Editing a nanobody against a Colocasia esculenta gag domain protein

The starting design was a nanobody (VHH) modelled against a largely helical site on a retrotransposon gag domain-containing protein from Colocasia esculenta. Every structure and outcome here was computed, and none was measured.

Target sequence: MQTHAHTQAALQAQLEAQQAQGPAQDHGGPSTMERFKRMTPHSFKGESDPLMAESWLRETKKIFRAIRCPDEDKVTLATYMLQERADVWWSSLLRTRFVDGVVGVAWDAFVRLFRARFVP

Starting design: EVQLVESGGRLVRTGGSLRLSCAASGRTFGINIMGWFRQAPGKEREVVAAIITLTGTTWHADFVKGRFTISRDNAKNTVYLQMNSLKPEDTAVYYCAADFLGSSRGYKRYWGQGTQVTVSS

This is the structural model for those sequences.
Amino acid sequence: MQTHAHTQAALQAQLEAQQAQGPAQDHGGPSTMERFKRMTPHSFKGESDPLMAESWLRETKKIFRAIRCPDEDKVTLATYMLQERADVWWSSLLRTRFVDGVVGVAWDAFVRLFRARFVP
Amino acid sequence: EVQLVESGGRLVRTGGSLRLSCAASGRTFGINIMGWFRQAPGKEREVVAAIITLTGTTWHADFVKGRFTISRDNAKNTVYLQMNSLKPEDTAVYYCAADFLGSSRGYKRYWGQGTQVTVSS
Repeated sequence: MQTHAHTQAALQAQLEAQQAQGPAQDHGGPSTMERFKRMTPHSFKGESDPLMAESWLRETKKIFRAIRCPDEDKVTLATYMLQERADVWWSSLLRTRFVDGVVGVAWDAFVRLFRARFVP
Repeated sequence: EVQLVESGGRLVRTGGSLRLSCAASGRTFGINIMGWFRQAPGKEREVVAAIITLTGTTWHADFVKGRFTISRDNAKNTVYLQMNSLKPEDTAVYYCAADFLGSSRGYKRYWGQGTQVTVSS
């Protein structure tokens, strides 16, 4: 009972805070995904050349700065651009963590894991 | 925050079929994987199946392979569990779970309230 009441109150407060912050998050502004896509981000297919992997990561970080990407969205947006072998790698990692009860990958952890795999 | 609402659990006979649904609402951007867990009386909660939201890649626990199928409708943020060839051992409360990936504040697994599945002899 108290958990449901706390959840409802927290949700309402969060909604009110979003409305106070401005229109881009609330009602008519483009979503973070839309703003990200407008920057024409490149895909990464898991190519064996480490310079391609590092270049992709660098360009993706530049886009995040340009759109003032919230930290909480960075992993989702970056991994949206993974294809082929890179997508397989990321999907396997997500599944393993879900099954094992290990939740979440922060942006700095993603960068380290990505480099360990593609920039050895 | 994210809310997950399960539905579809009921009493069915051995060998029967059932489809569970889990609707996600709220701030669903950032959820990268969803799945189903179950908990039988006196037992630990166990993972049943999972799906990667962006690619649709699925995984199923060995004890349900060939019988259960997880799927997703991206447009409605809804995940399904099709359960066939049900056995009394499948009797449990089934819970939907979703993992939010993000910044240090955004590490969170969300749970639904659960839906009861009972398989009779």

Numbering is sequential along each chain and follows no antibody scheme. The binder surrounded target F98 with I33, F37, V47, A50, A97, D99 and R109. In CDR1, F29 lay against target M33, D73, T76 and L77. CDR2 covered target Y80, S91, L94, R95 and V99, while CDR3 met the target loop around G104. Each step edited the template, meaning the best design so far.

Step 1 made I52D, T55S and S103T, and ranked worse. Binder I52 had rested on target S91 and L94, whereas aspartate only hydrogen-bonded to S91, possibly a poor exchange for covering a leucine. The pose shifted, binder position 55 stayed peripheral, and T103 lost the serine's close fit against target D71 and E72.

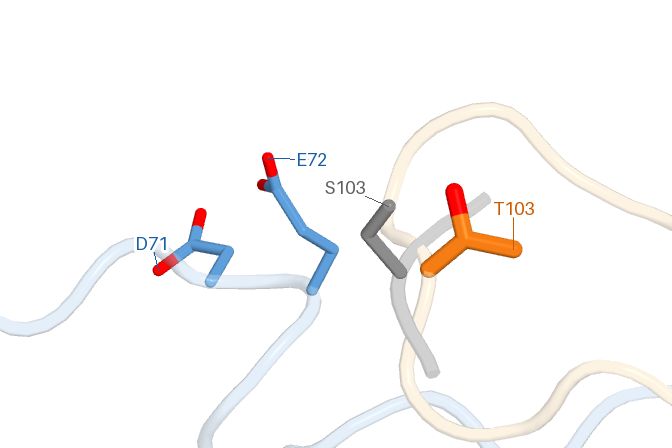
S103T near target D71 and E72, with the old side chain gray, the new one orange and target residues blue. Throughout, dashed lines are the polar contacts of just the one model drawn; the discussion ignores those that don't recur across predictions.

Step 2 combined I33Y, M34F and T55R, for a large predicted loss. Binder I33 had sat against target L94 and F98, while M34 and T55 only grazed the target. Tyrosine may have been too bulky there, but the variant could not be placed reliably.

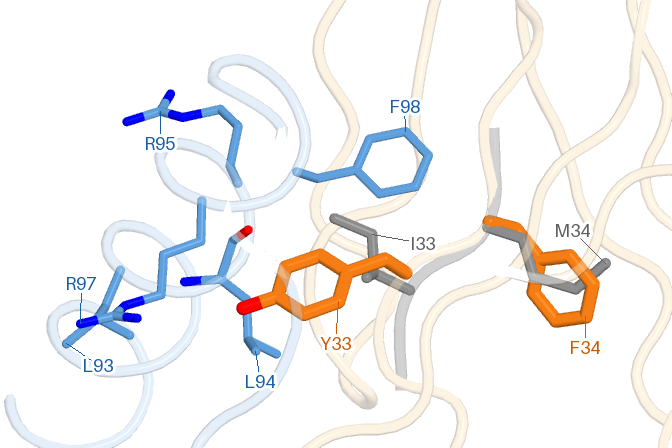
I33Y and M34F laid onto the earlier pose, near target L94, R95 and F98.

In step 3, A97D and G102I were predicted to be strongly deleterious. No dependable pose emerged. Binder A97 had adjoined target F98, where burying a carboxylate would probably be costly, though replacing the flexible G102 could also have strained CDR3.

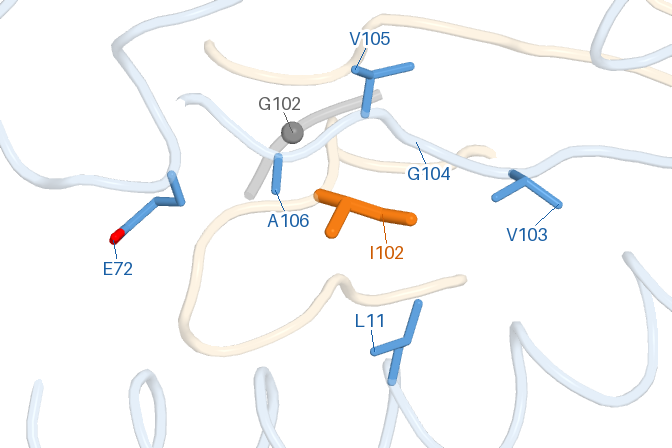
G102I with target E72 and V103 to A106.

Step 4, N32Q with F100S, was predicted to be neutral, and the template stayed. In a shifted pose, binder residue 32 traded its hydrogen bond to target T76 for one to the V105 backbone and contact with L94, which binder L101 left. S100 gave up the phenylalanine's faint contacts. These exchanges may have roughly cancelled.

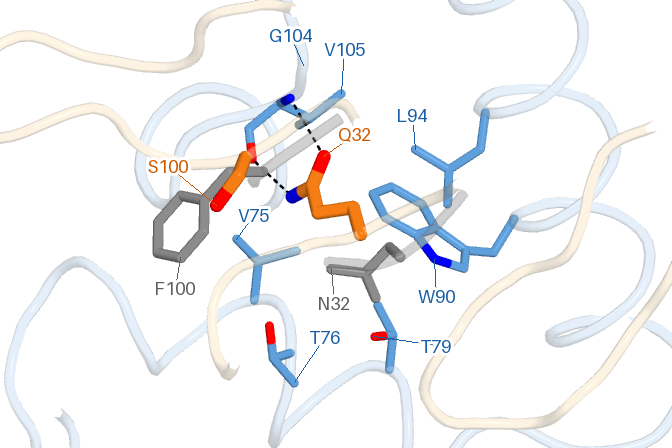
N32Q and F100S with target T76, L94 and V105.

Step 5 introduced F29H, A97M and S103K, and ranked far worse. Histidine offered less hydrophobic surface to target M33 and L77, and methionine may have crowded target F98. Without a trustworthy pose, neither idea could be checked.

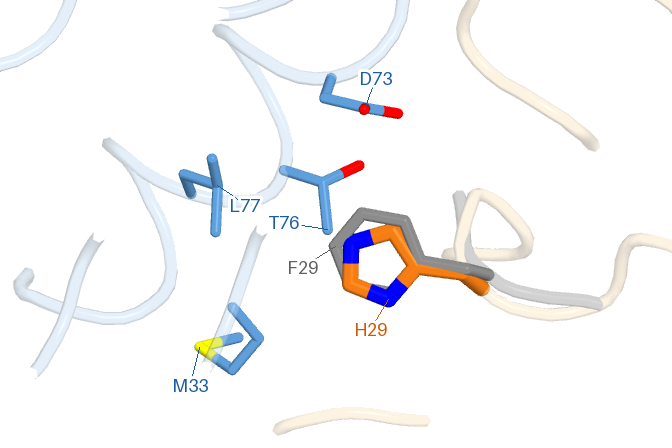
F29H laid onto the earlier pose, beside target M33, D73, T76 and L77.

A50L, L101I and Y107I, in step 6, were predicted to be harmful. Binder L50 kept target F98 and added R95, but I101 left target W90, L94 and G104 for V75 and V105. Binder I107 lacked the tyrosine's hydrogen bond to the target A106 backbone. The CDR3 losses plausibly outweighed the new contacts.

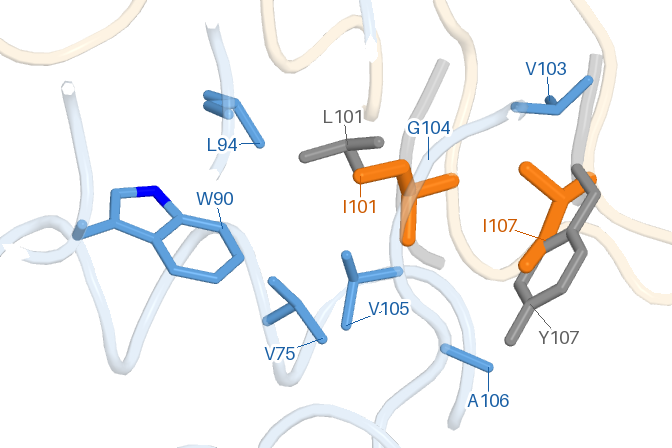
L101I and Y107I with target V75, W90, L94 and V103 to A106.

Step 7 brought F29W, I33Y and R109F, and a large predicted loss. The variant had no reliable pose. Two closely engaged binder side chains had grown, and the arginine that hydrogen-bonded to the backbone of target F98 was gone, so any of the edits could have contributed.

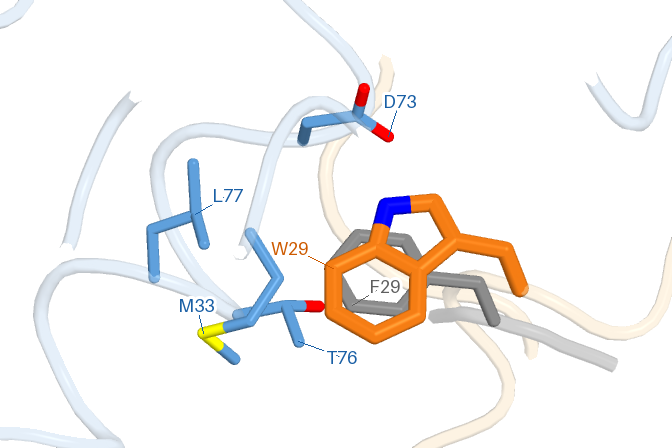
F29W beside target M33, D73, T76 and L77.

With G30L and N32D, step 8 ranked far worse. Binder G30 had brushed target T76, and N32 had hydrogen-bonded to it. Added bulk or negative charge may have disturbed CDR1, although the pose was too uncertain to tell.

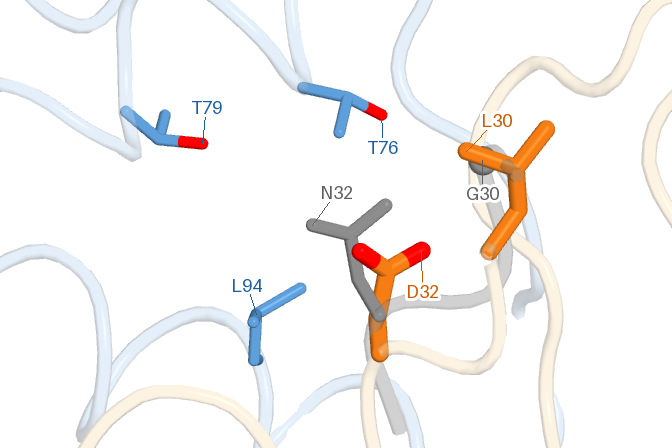
N32D and G30L near target T76, T79 and L94.

Step 9 made G30Q, F100K and R109K, which were predicted to be harmless but were not kept. Binder Q30 gained a hydrogen bond to target D73, and K100 found no lasting partner. K109 no longer lay against target F98 but still bonded to its backbone, suggesting that another long, positive donor could serve.

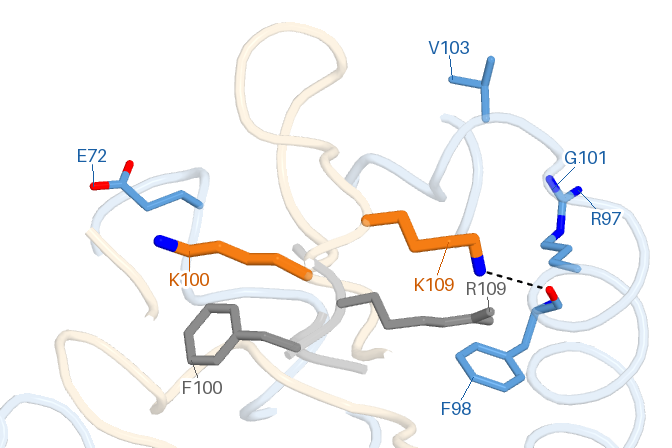
R109K and F100K with target E72, F98 and V103.

Step 10 combined N32Q, L101Y and S103G for a predicted gain, and became the template. Binder Q32 again reached target L94 and the V105 backbone. Y101 exchanged the leucine's contacts for target E72, A106 and a hydrogen bond to D71, while G103 only skimmed those acids. Binder R27 also gained a salt bridge to target E72. Since N32Q had been part of a neutral pair, the polar ring or added flexibility in CDR3 may have mattered, but neither was isolated.

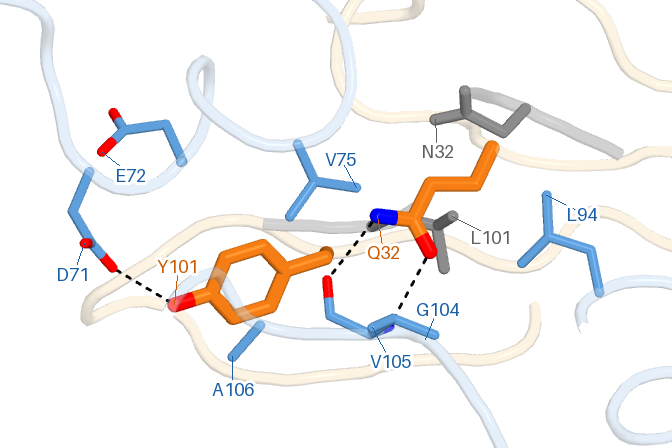
L101Y and N32Q with target D71, E72, L94, V105 and A106.

In step 11, I52S, F100W and R109F were predicted to be very harmful. No credible pose was found. Serine probably covered target L94 less well than isoleucine, and phenylalanine had no side-chain donor for the backbone of target F98.

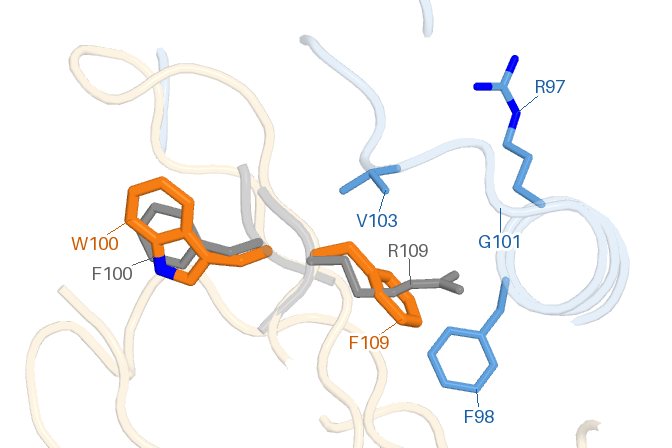
R109F and F100W laid onto the earlier pose, near target F98 and V103.

Step 12, with L54W, T57S and F100S, ranked better and was carried forward. Binder residue 54 moved from target M33, T76 and Y80 to T76, T79 and Y80, a helix face that may suit a broad ring. Binder residue 57 swapped contact with target S91 for a hydrogen bond to R95, and S100 had no stable contact. The gain came although binder R27 lost its salt bridge and Y101 lost target D71 and A106.

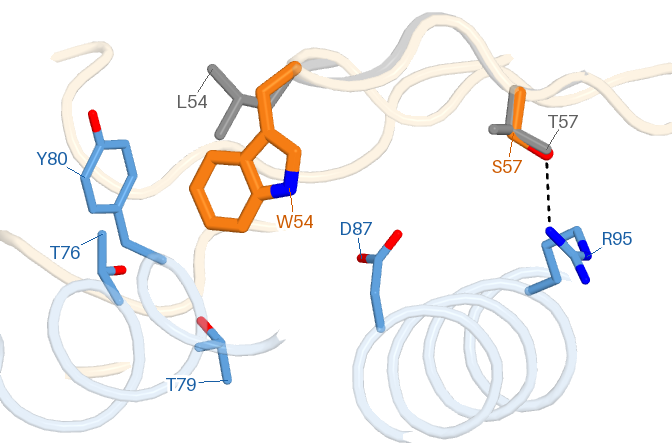
L54W and T57S near target T76, T79, Y80 and R95, with the old binder laid onto the new pose.

Step 13 applied the reversions Q32N and W54L, giving a large predicted loss. In the template, binder Q32 had come to hydrogen-bond to target T79 and W90; the shorter asparagine kept only the contact with L94. Binder L54 held only target Y80, the pose moved, and S57 lost its bond to target R95. Reach at one or both positions apparently mattered.

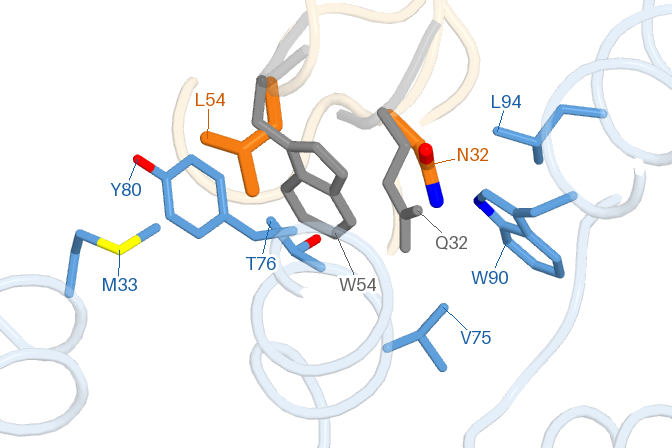
W54L and Q32N near target T76, Y80, W90 and L94, with the old binder laid onto the new pose.

G26F, I52Y and G102Y made up step 14, which was predicted to be strongly deleterious. Binder Y52 bonded to the target S91 backbone and met R95 but left L94, and the other new rings found no steady partner. The pose shifted and binder S57 lost its bond to target R95, perhaps displaced by the larger residue at 52.

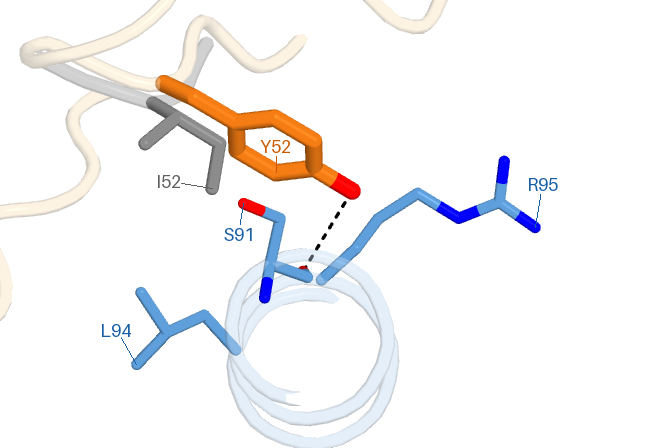
I52Y with target S91, L94 and R95.

Step 15 made G35F, A97V and K108L, and ranked far worse. Binder G35 and A97 had both bordered target F98, and K108 had grazed target V103. Enlarging both small residues may have overfilled the space for that target ring, but no reliable pose was available to show it.

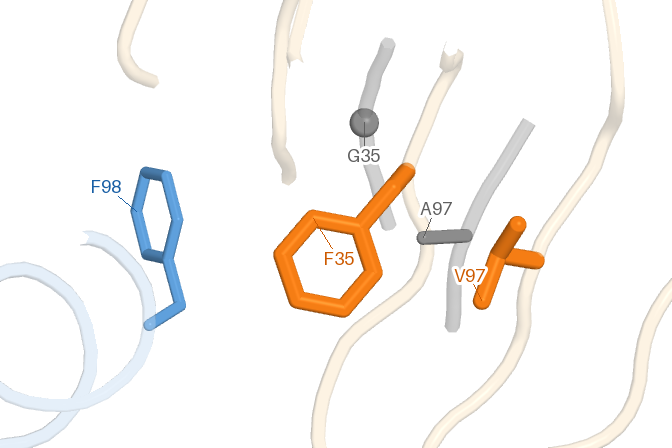
G35F and A97V beside target F98.

Step 16 paired T28M with A97V, was predicted to be beneficial, and became the template. Binder V97 lay against target F98 as alanine had, and residue 28 had no consistent contact before or after. The pose shifted and binder Y107 lost its packing against target A106. Valine may have fitted more snugly, but the contacts did not explain the gain. The result did suggest that A97V alone had not caused the loss in step 15.

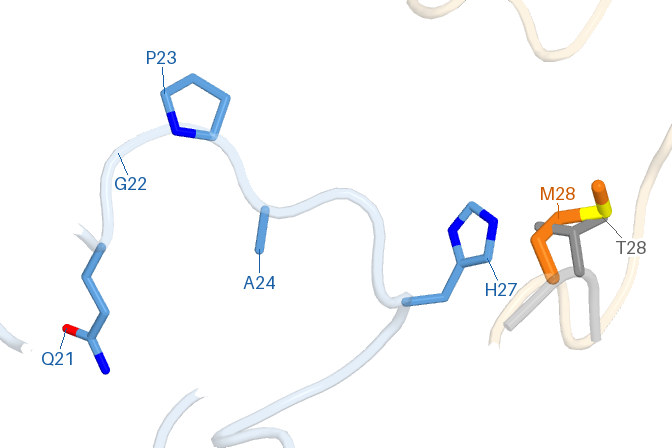
T28M with target Q21 to A24 and H27.

That template was the best design overall and ranked far better than the start, with a confidently predicted interface. It carried T28M, N32Q, L54W, T57S, A97V, F100S, L101Y and S103G. Binder Y101 now rested on target V75, W90, L94 and V105, and binder R27 formed a salt bridge with target D73.

Final design: EVQLVESGGRLVRTGGSLRLSCAASGRMFGIQIMGWFRQAPGKEREVVAAIITWTGSTWHADFVKGRFTISRDNAKNTVYLQMNSLKPEDTAVYYCVADSYGGSRGYKRYWGQGTQVTVSS

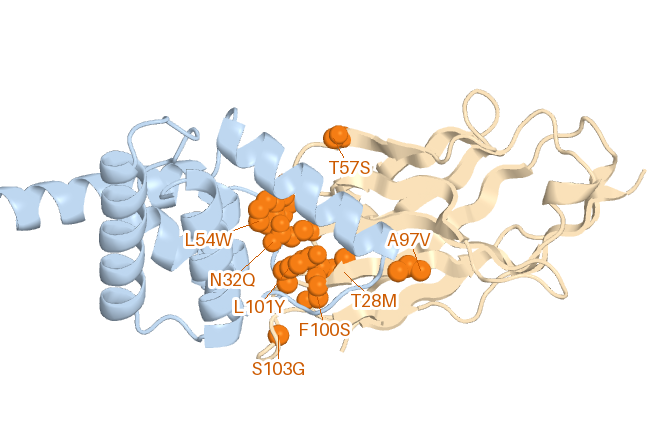
The final complex, with the target pale blue, the binder pale orange and side chains that differ from the start as orange spheres.

The predictions favored a mostly hydrophobic pocket around target F98, lined by binder I33, F37, V47, A50 and a small nonpolar residue at 97, with arginine or lysine at 109 bonding to the target backbone. Along the target helices they favored binder F29 and I52, a long neutral amide at 32, and broad aromatics at 54 and 101, with Y107 against the target loop. Binder position 100 needed no large side chain.

They disfavored charge or much added bulk in the pocket, tyrosine at binder position 33, phenylalanine at 109, and polar or aromatic replacements at 52. Because the edits always came in groups, each preference remained an inference from combinations.